Substitutions in a minibinder against a MORN repeat variant

The target is a MORN repeat variant from Aquisalinus luteolus.

Target sequence: MIIQDCESGVIFEERYYFEGEHHRDEGPAIIERNAEGFVDHEEFIQDGRYSRADGPAIIDTDPNSKIIKKEEWYLDGKCHRADGPAIIERDPSTGKVVKQEYWSNGKKYDPPDNNLPNLNP

Starting binder sequence: QRRFVARRGLSIDLGAGFRSRLEDVDGQPVLHLPNQPPLTVTEEQLAAVIREAFREMFGEDALEESEALRIARNALKRARAAQ

A model of the two together, with the target as the first chain:
Amino acid sequence: MIIQDCESGVIFEERYYFEGEHHRDEGPAIIERNAEGFVDHEEFIQDGRYSRADGPAIIDTDPNSKIIKKEEWYLDGKCHRADGPAIIERDPSTGKVVKQEYWSNGKKYDPPDNNLPNLNP
Amino acid sequence: QRRFVARRGLSIDLGAGFRSRLEDVDGQPVLHLPNQPPLTVTEEQLAAVIREAFREMFGEDALEESEALRIARNALKRARAAQ
């Protein structure tokens, strides 16, 4: 599916499907742009499930500040990230992280003692 | 005598030859479908058209109602801005 401005040619929405489900082999299966053509939303989906191995599967970017205001990491339909928070939200004006959550294989967890000094009391 | 005028609004191409055009005419969203008179549509009516097209291309439940409403809402917002 493509939704496009007839005069400017800007593509506002792209949605890729295979056998009736959202799917794209490489790149996001859903892309949204503003009137200037800036990509402000992306979703990576394979076989109808959110999935991306090398980055967030869902990305929201503020078109004015260029700050990624929300990202969510998924692998095979499960919220998951091995090396950091799987869900991050940022203030779109400052870039300051205002929410983060850690997930492994669809289960939320508390990160290991990175807030407790192991050598420095 | 007759001039070609660039089409206004948004092209909505769902694939498999399904193509429509959505424009805002004096605050009224108007949907152009092949071989049909233009239709003034609500958000819900536009979502129903999109969902039916997906059902014809990909089968039952190919597009959830909430997703069709989101697509329709965004298309109407953009068509209003493009006038």

All structures and changes in binding described here come from computation, not from experiment.

The first variant changes binder glycine 9 to serine and glutamate 67 to lysine. Gly9, in a loop, makes a backbone hydrogen bond with target Cys6, and Glu67, on helix 2, forms a salt bridge with target Arg15. The pair is expected to reduce affinity sharply. No reliable complex emerges. Lysine may repel Arg15, though its effect cannot be separated from the serine's.

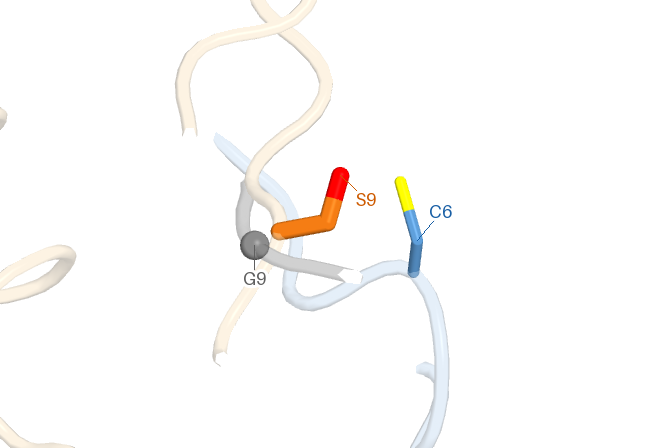
Glycine 9 to serine near target Cys6, with the old residue gray, the new one orange and the target blue. In every panel, a dashed line is a polar contact in that particular model; the text follows the consensus of the predictions, so the two can differ.

Next, binder aspartate 13 goes to asparagine and arginine 70 to glutamate. Asp13, on strand 1, pairs backbones with target Ile2. Arg70, on helix 2, forms salt bridges with target Glu32 and Glu43 but lies near target Arg15. Predicted affinity rises greatly, and this variant becomes the parent sequence. Asn13 keeps the pairing, Glu70 has no lasting contact, and binder Ser11 gains a hydrogen bond to the backbone of target Gln4. Relief of charge repulsion at either position may outweigh the lost salt bridges.

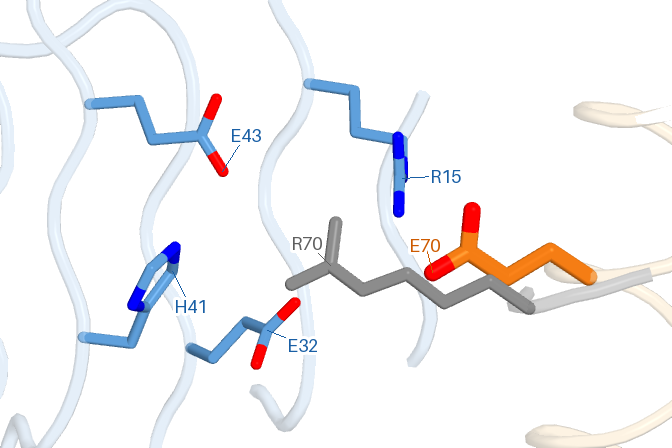
Arginine 70 to glutamate, with target Arg15, Glu32, His41 and Glu43.

Changing binder glycine 9 to methionine, at the backbone bond to target Cys6, is expected to reduce affinity. Met9 keeps that bond and rests against Cys6, but binder Ser11 loses its added bond, binder Arg21 leaves Cys6, and binder Phe54 leaves target Met1. A side chain here probably shifts how the binder sits.

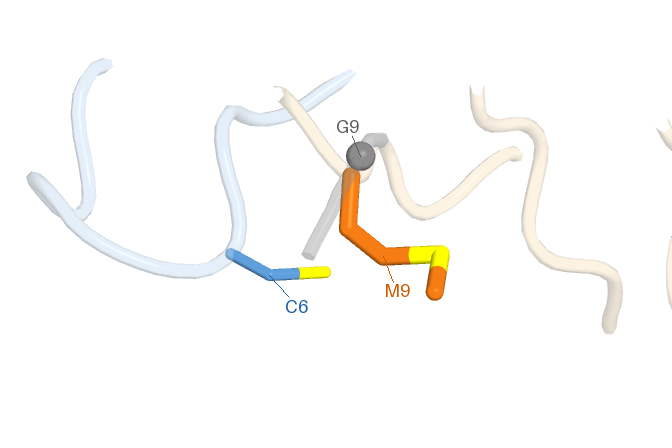
Glycine 9 to methionine beside target Cys6.

Binder asparagine 13 to histidine comes with arginine 78 to methionine. Asn13 pairs with target Ile2, while Arg78, on helix 2, lies against target Phe12. A large loss of affinity is predicted. Both contacts survive, and binder Glu67 gains packing with target His22, so the contacts do not explain the loss.

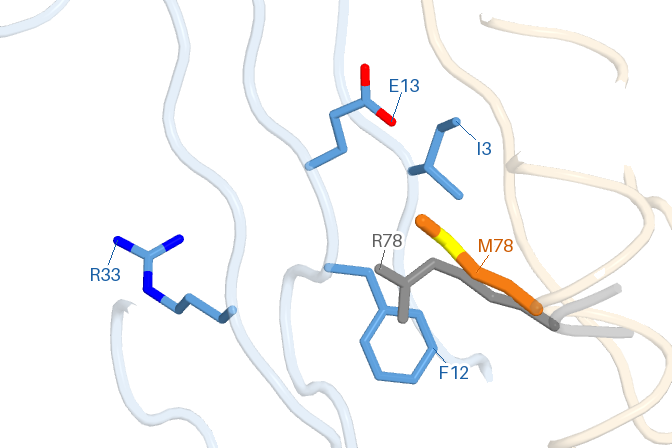
Arginine 78 to methionine, with target Ile3, Phe12, Glu13 and Arg33.

Binder leucine 10 to glutamine alters a strand 1 residue nestled against target Ile3 and Phe12. The substitution is expected to reduce affinity severely. The binder can no longer be placed with confidence, plausibly because a polar amide suits this hydrophobic patch poorly.

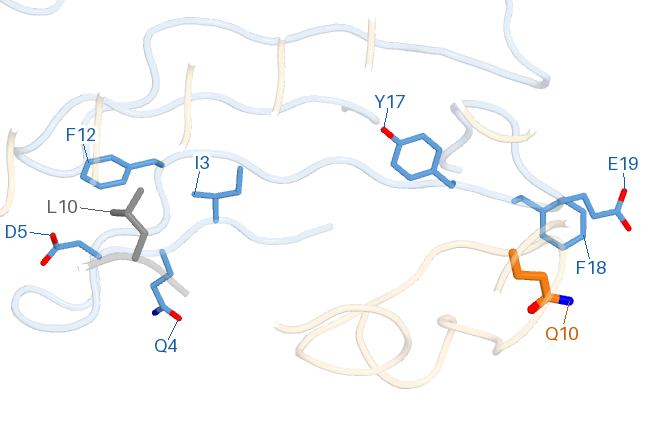
Leucine 10 to glutamine, overlaid on the parent's pose, near target Ile3, Asp5 and Phe12.

At the same contact with target Ile3 and Phe12, binder leucine 10 goes to proline. Expected affinity falls steeply, and no dependable binding mode appears. Proline lacks both leucine's reach and a backbone amide hydrogen, so it may distort the strand as well as vacate the patch.

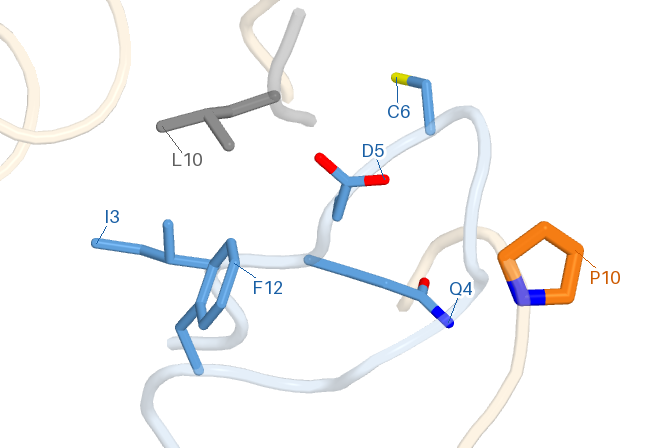
Leucine 10 to proline, overlaid on the parent's pose, near target Ile3, Gln4 and Phe12.

Another variant takes binder arginine 7 to phenylalanine and arginine 78 to lysine. Arg7, in a loop, grazes target Cys6 and Glu7, and Arg78 leans on target Phe12. Together they are expected to reduce affinity greatly. The modelled complex is too uncertain to show why, or which substitution is responsible.

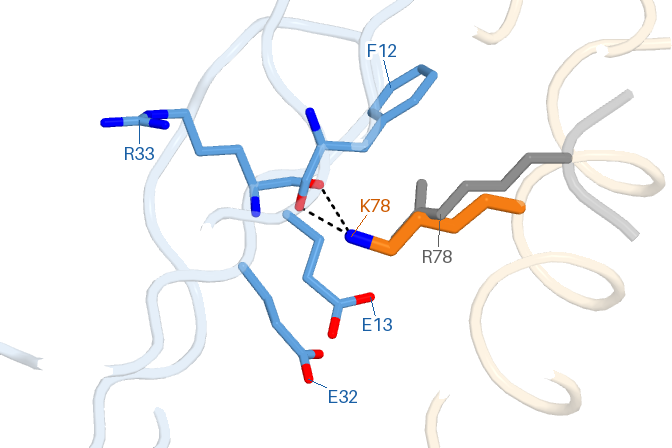
Arginine 78 to lysine, with target Phe12, Glu13, Glu32 and Arg33.

Binder leucine 10 to histidine is paired with alanine 82 to asparagine. Leu10 covers target Ile3 and Phe12, whereas Ala82, on helix 2, only brushes target Asp5. The prediction is much weaker binding, with no trustworthy placement. Given the glutamine and proline results, losing Leu10 is a plausible cause, although Asn82 may contribute.

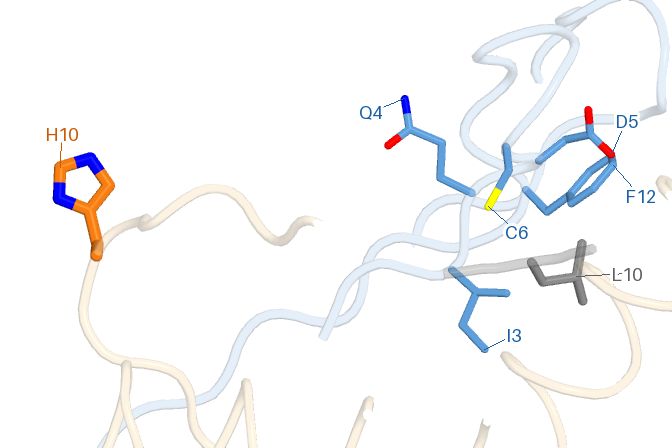
Leucine 10 to histidine, overlaid on the parent's pose, near target Ile3, Asp5 and Phe12.

On helix 2, binder asparagine 74 to tyrosine replaces a residue that just reaches target Glu13. This is expected to reduce affinity. Tyr74 nevertheless meets target Ile3, Phe12 and Glu13 and hydrogen bonds to the Phe12 backbone. These gains do not explain the result; perhaps the bulky ring crowds the interface.

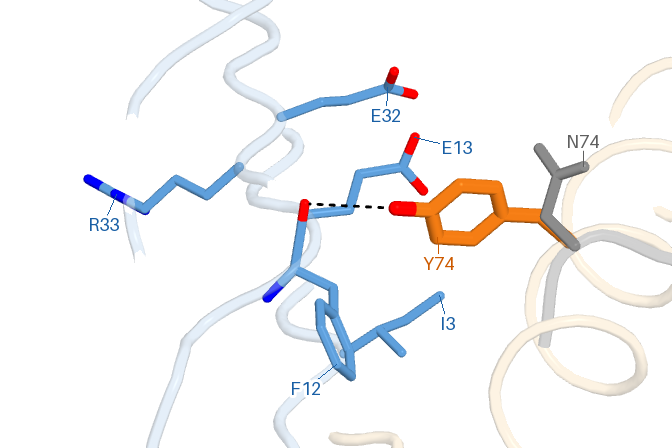
Asparagine 74 to tyrosine among target Ile3, Phe12 and Glu13.

Binder isoleucine 50 to leucine, on helix 1, reshapes a side chain in faint contact with target Met1. It is expected to enhance affinity and joins the parent sequence. Leu50 is just as peripheral, but binder Ile12 now packs against Met1. Moving the side chain's branch point may let neighboring residues settle closer to the target.

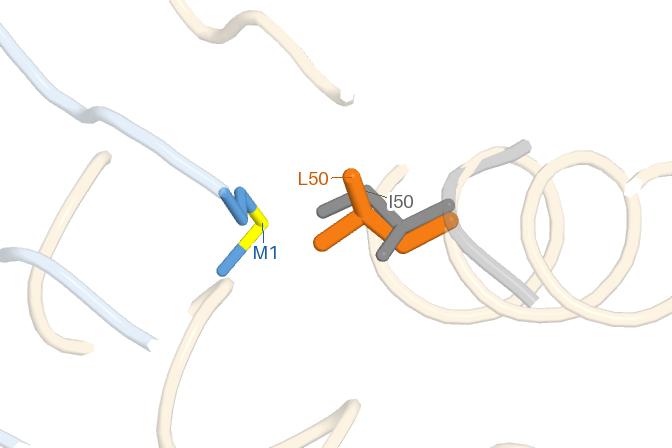
Isoleucine 50 to leucine near target Met1.

The next variant changes binder alanine 62 to serine and asparagine 74 to arginine. Ala62, in a loop, lightly touches target Gly20, as Asn74 does target Glu13. Predicted affinity improves, and both substitutions are carried forward. Ser62 sits against Gly20, and Arg74 forms a salt bridge with Glu13, though close to the positive target Arg15. The new contacts probably outweigh that repulsion, but neither substitution can be credited alone.

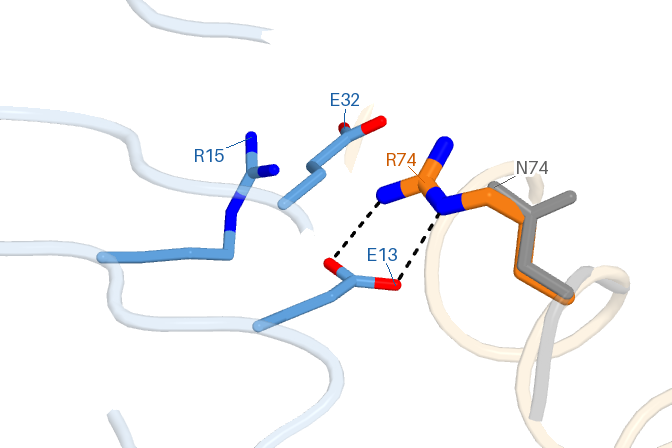
Asparagine 74 to arginine, with target Glu13, Arg15 and Glu32.

Binder valine 5 to arginine accompanies asparagine 13 to aspartate. Val5, in a loop, has no stable target contact, and Asn13 pairs with target Ile2. The combination is expected to reduce affinity. Arg5 finds no partner and Asp13 keeps the pairing, but binder Ile12 loses target Met1, which may account for the decline.

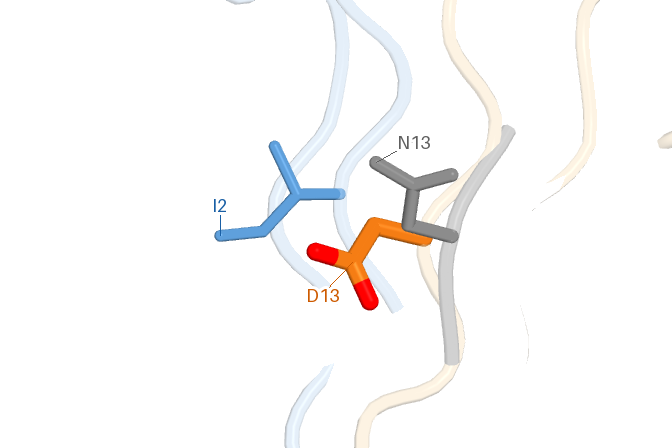
Asparagine 13 to aspartate beside target Ile2.

Binder asparagine 13 to aspartate is then made alone, at the same backbone pairing with target Ile2. Lower affinity is again predicted. The pairing holds and binder Ile12 again parts from target Met1, so aspartate is enough to cause the loss. Its negative charge may be unwelcome on this acidic target, suggesting that Asn13 supplied some of the earlier gain.

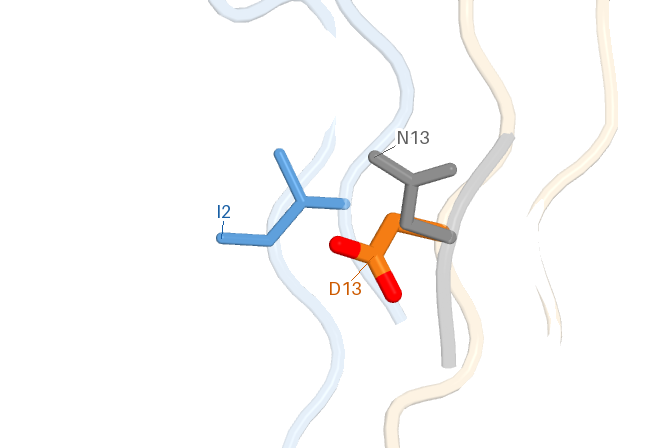
Asparagine 13 to aspartate, with target Ile2 drawn.

Binder isoleucine 12 to methionine is combined with phenylalanine 54 to leucine. Ile12, on strand 1, contacts target Met1 and Ile3, and Phe54, on helix 1, contacts target Met1 and Tyr17. Computed affinity drops sharply. Met12 retains Ile3 and Leu54 retains Tyr17, but both lose Met1. Binder Glu67 also loses its hydrogen bond to Tyr17, while binder Arg74 gains a salt bridge with target Glu32. Uncovering the hydrophobic Met1 is a likely cost.

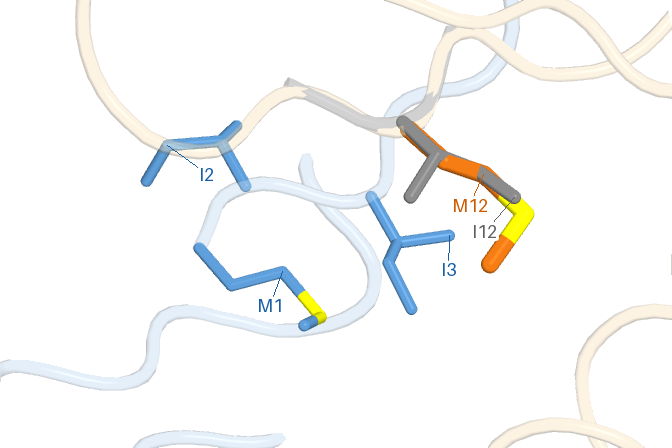
Isoleucine 12 to methionine, with target Met1, Ile2 and Ile3.

Binder glutamate 70 to tyrosine replaces a residue with no persistent target contact. Affinity is expected to stay about the same, so the parent sequence stands. Tyr70 packs and hydrogen bonds with target Glu32. Binder Arg74 also bridges to Glu32 and escapes target Arg15, and binder Arg78 bonds to the backbone of target Arg33. Binder Ser62 loses target Gly20, however, so gains and losses may cancel.

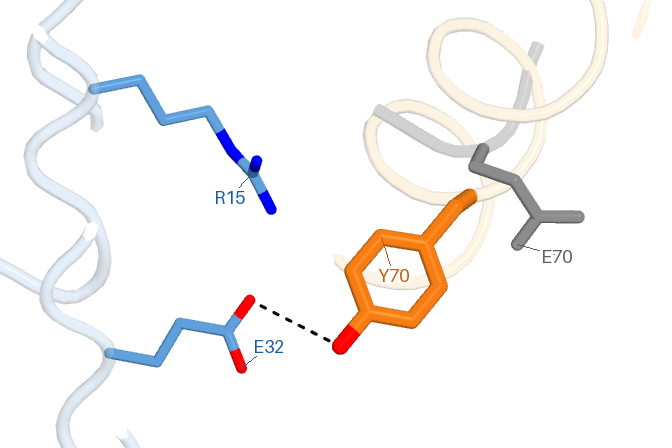
Glutamate 70 to tyrosine near target Arg15 and Glu32.

Binder glutamate 67 to lysine now appears by itself. In the parent sequence, Glu67 forms a salt bridge with target Arg15 and hydrogen bonds with target Tyr17 and His22. The charge reversal is expected to reduce affinity greatly. Lys67 holds no steady contact, and binder Phe58, Ser62 and Arg78 lose packing with target Glu19, Gly20 and Glu13, respectively. A new bridge from binder Arg74 to target Glu32 does not compensate. The carboxylate appears to anchor this side of the interface.

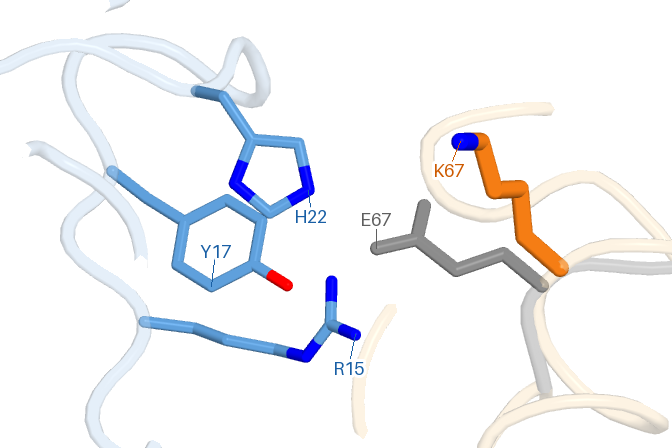
Glutamate 67 to lysine, with target Arg15, Tyr17 and His22.

Binder glycine 9 to isoleucine comes with arginine 78 to lysine. Gly9 bonds to the backbone of target Cys6, while Arg78 lies along target Phe12 and Glu13, forming a salt bridge with the latter. Much lower affinity is expected. Ile9 keeps the bond and adds packing with Cys6, and binder Arg8 gains contacts with target Asp5 and Phe12, but Lys78 retains only Phe12. Either loop strain or the lost salt bridge could be responsible.

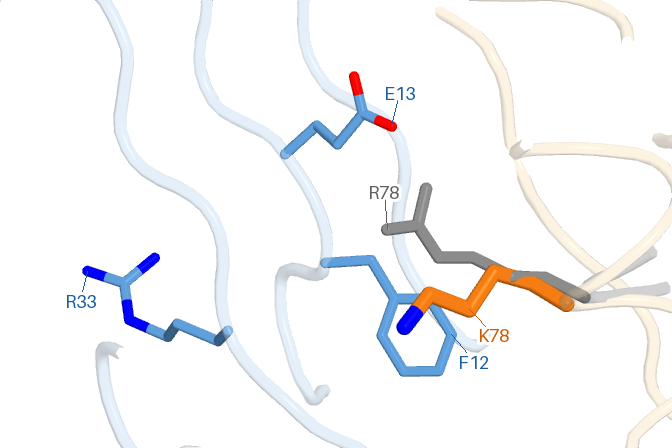
Arginine 78 to lysine, with target Phe12, Glu13 and Arg33.

Binder leucine 76 to isoleucine affects a helix 2 position that does not steadily engage the target. Predicted affinity is essentially unchanged, and the substitution is not kept. Ile76 also stays out of the interface, which probably explains the indifference.

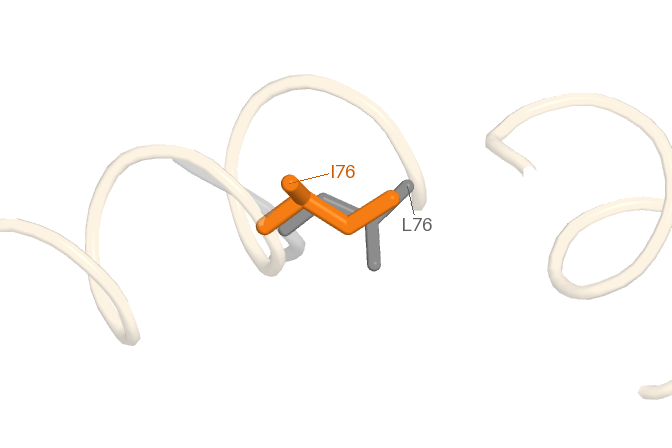
Leucine 76 to isoleucine, with no target residue close enough to draw.

The best design carries aspartate 13 to asparagine, isoleucine 50 to leucine, alanine 62 to serine, arginine 70 to glutamate and asparagine 74 to arginine. Together they are expected to enhance affinity greatly over the starting binder.

Final binder sequence: QRRFVARRGLSINLGAGFRSRLEDVDGQPVLHLPNQPPLTVTEEQLAAVLREAFREMFGEDSLEESEALEIARRALKRARAAQ

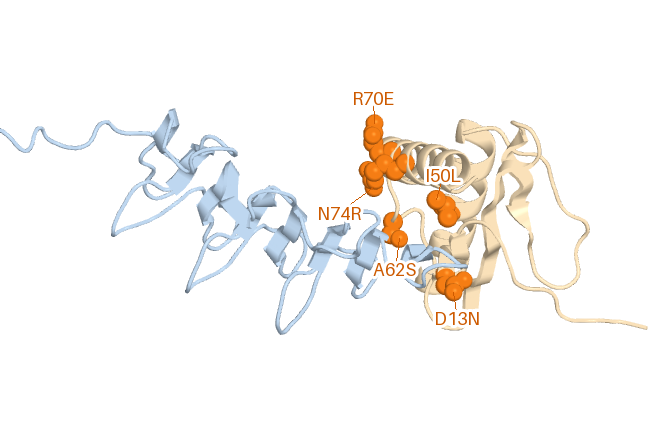
The final complex, with the target pale blue, the binder pale orange and side chains that differ from the start as orange spheres.

The predictions favor a binder whose Gly9, Ser11 and Asn13 pair backbones with target Cys6, Gln4 and Ile2. Glycine is preferred at binder position 9, and neutral asparagine over aspartate at 13. Hydrophobic side chains flank this pairing: binder Leu10 covers target Ile3 and Phe12, binder Ile12, Leu14, Phe54 and Ile71 surround target Met1, and binder Phe54 and Phe58 meet target Tyr17. Binder Leu50 seems to help indirectly.

Along helix 2, the predictions favor complementary charges, with binder Glu67 facing target Arg15, Tyr17 and His22, and binder Arg74 and Arg78 facing target Glu13, although support for both arginines comes from paired substitutions. They disfavor polar residues or proline at binder position 10, lysine at 67, tyrosine at 74, and changes that uncover target Met1. Extra contacts from larger side chains do not by themselves raise predicted affinity.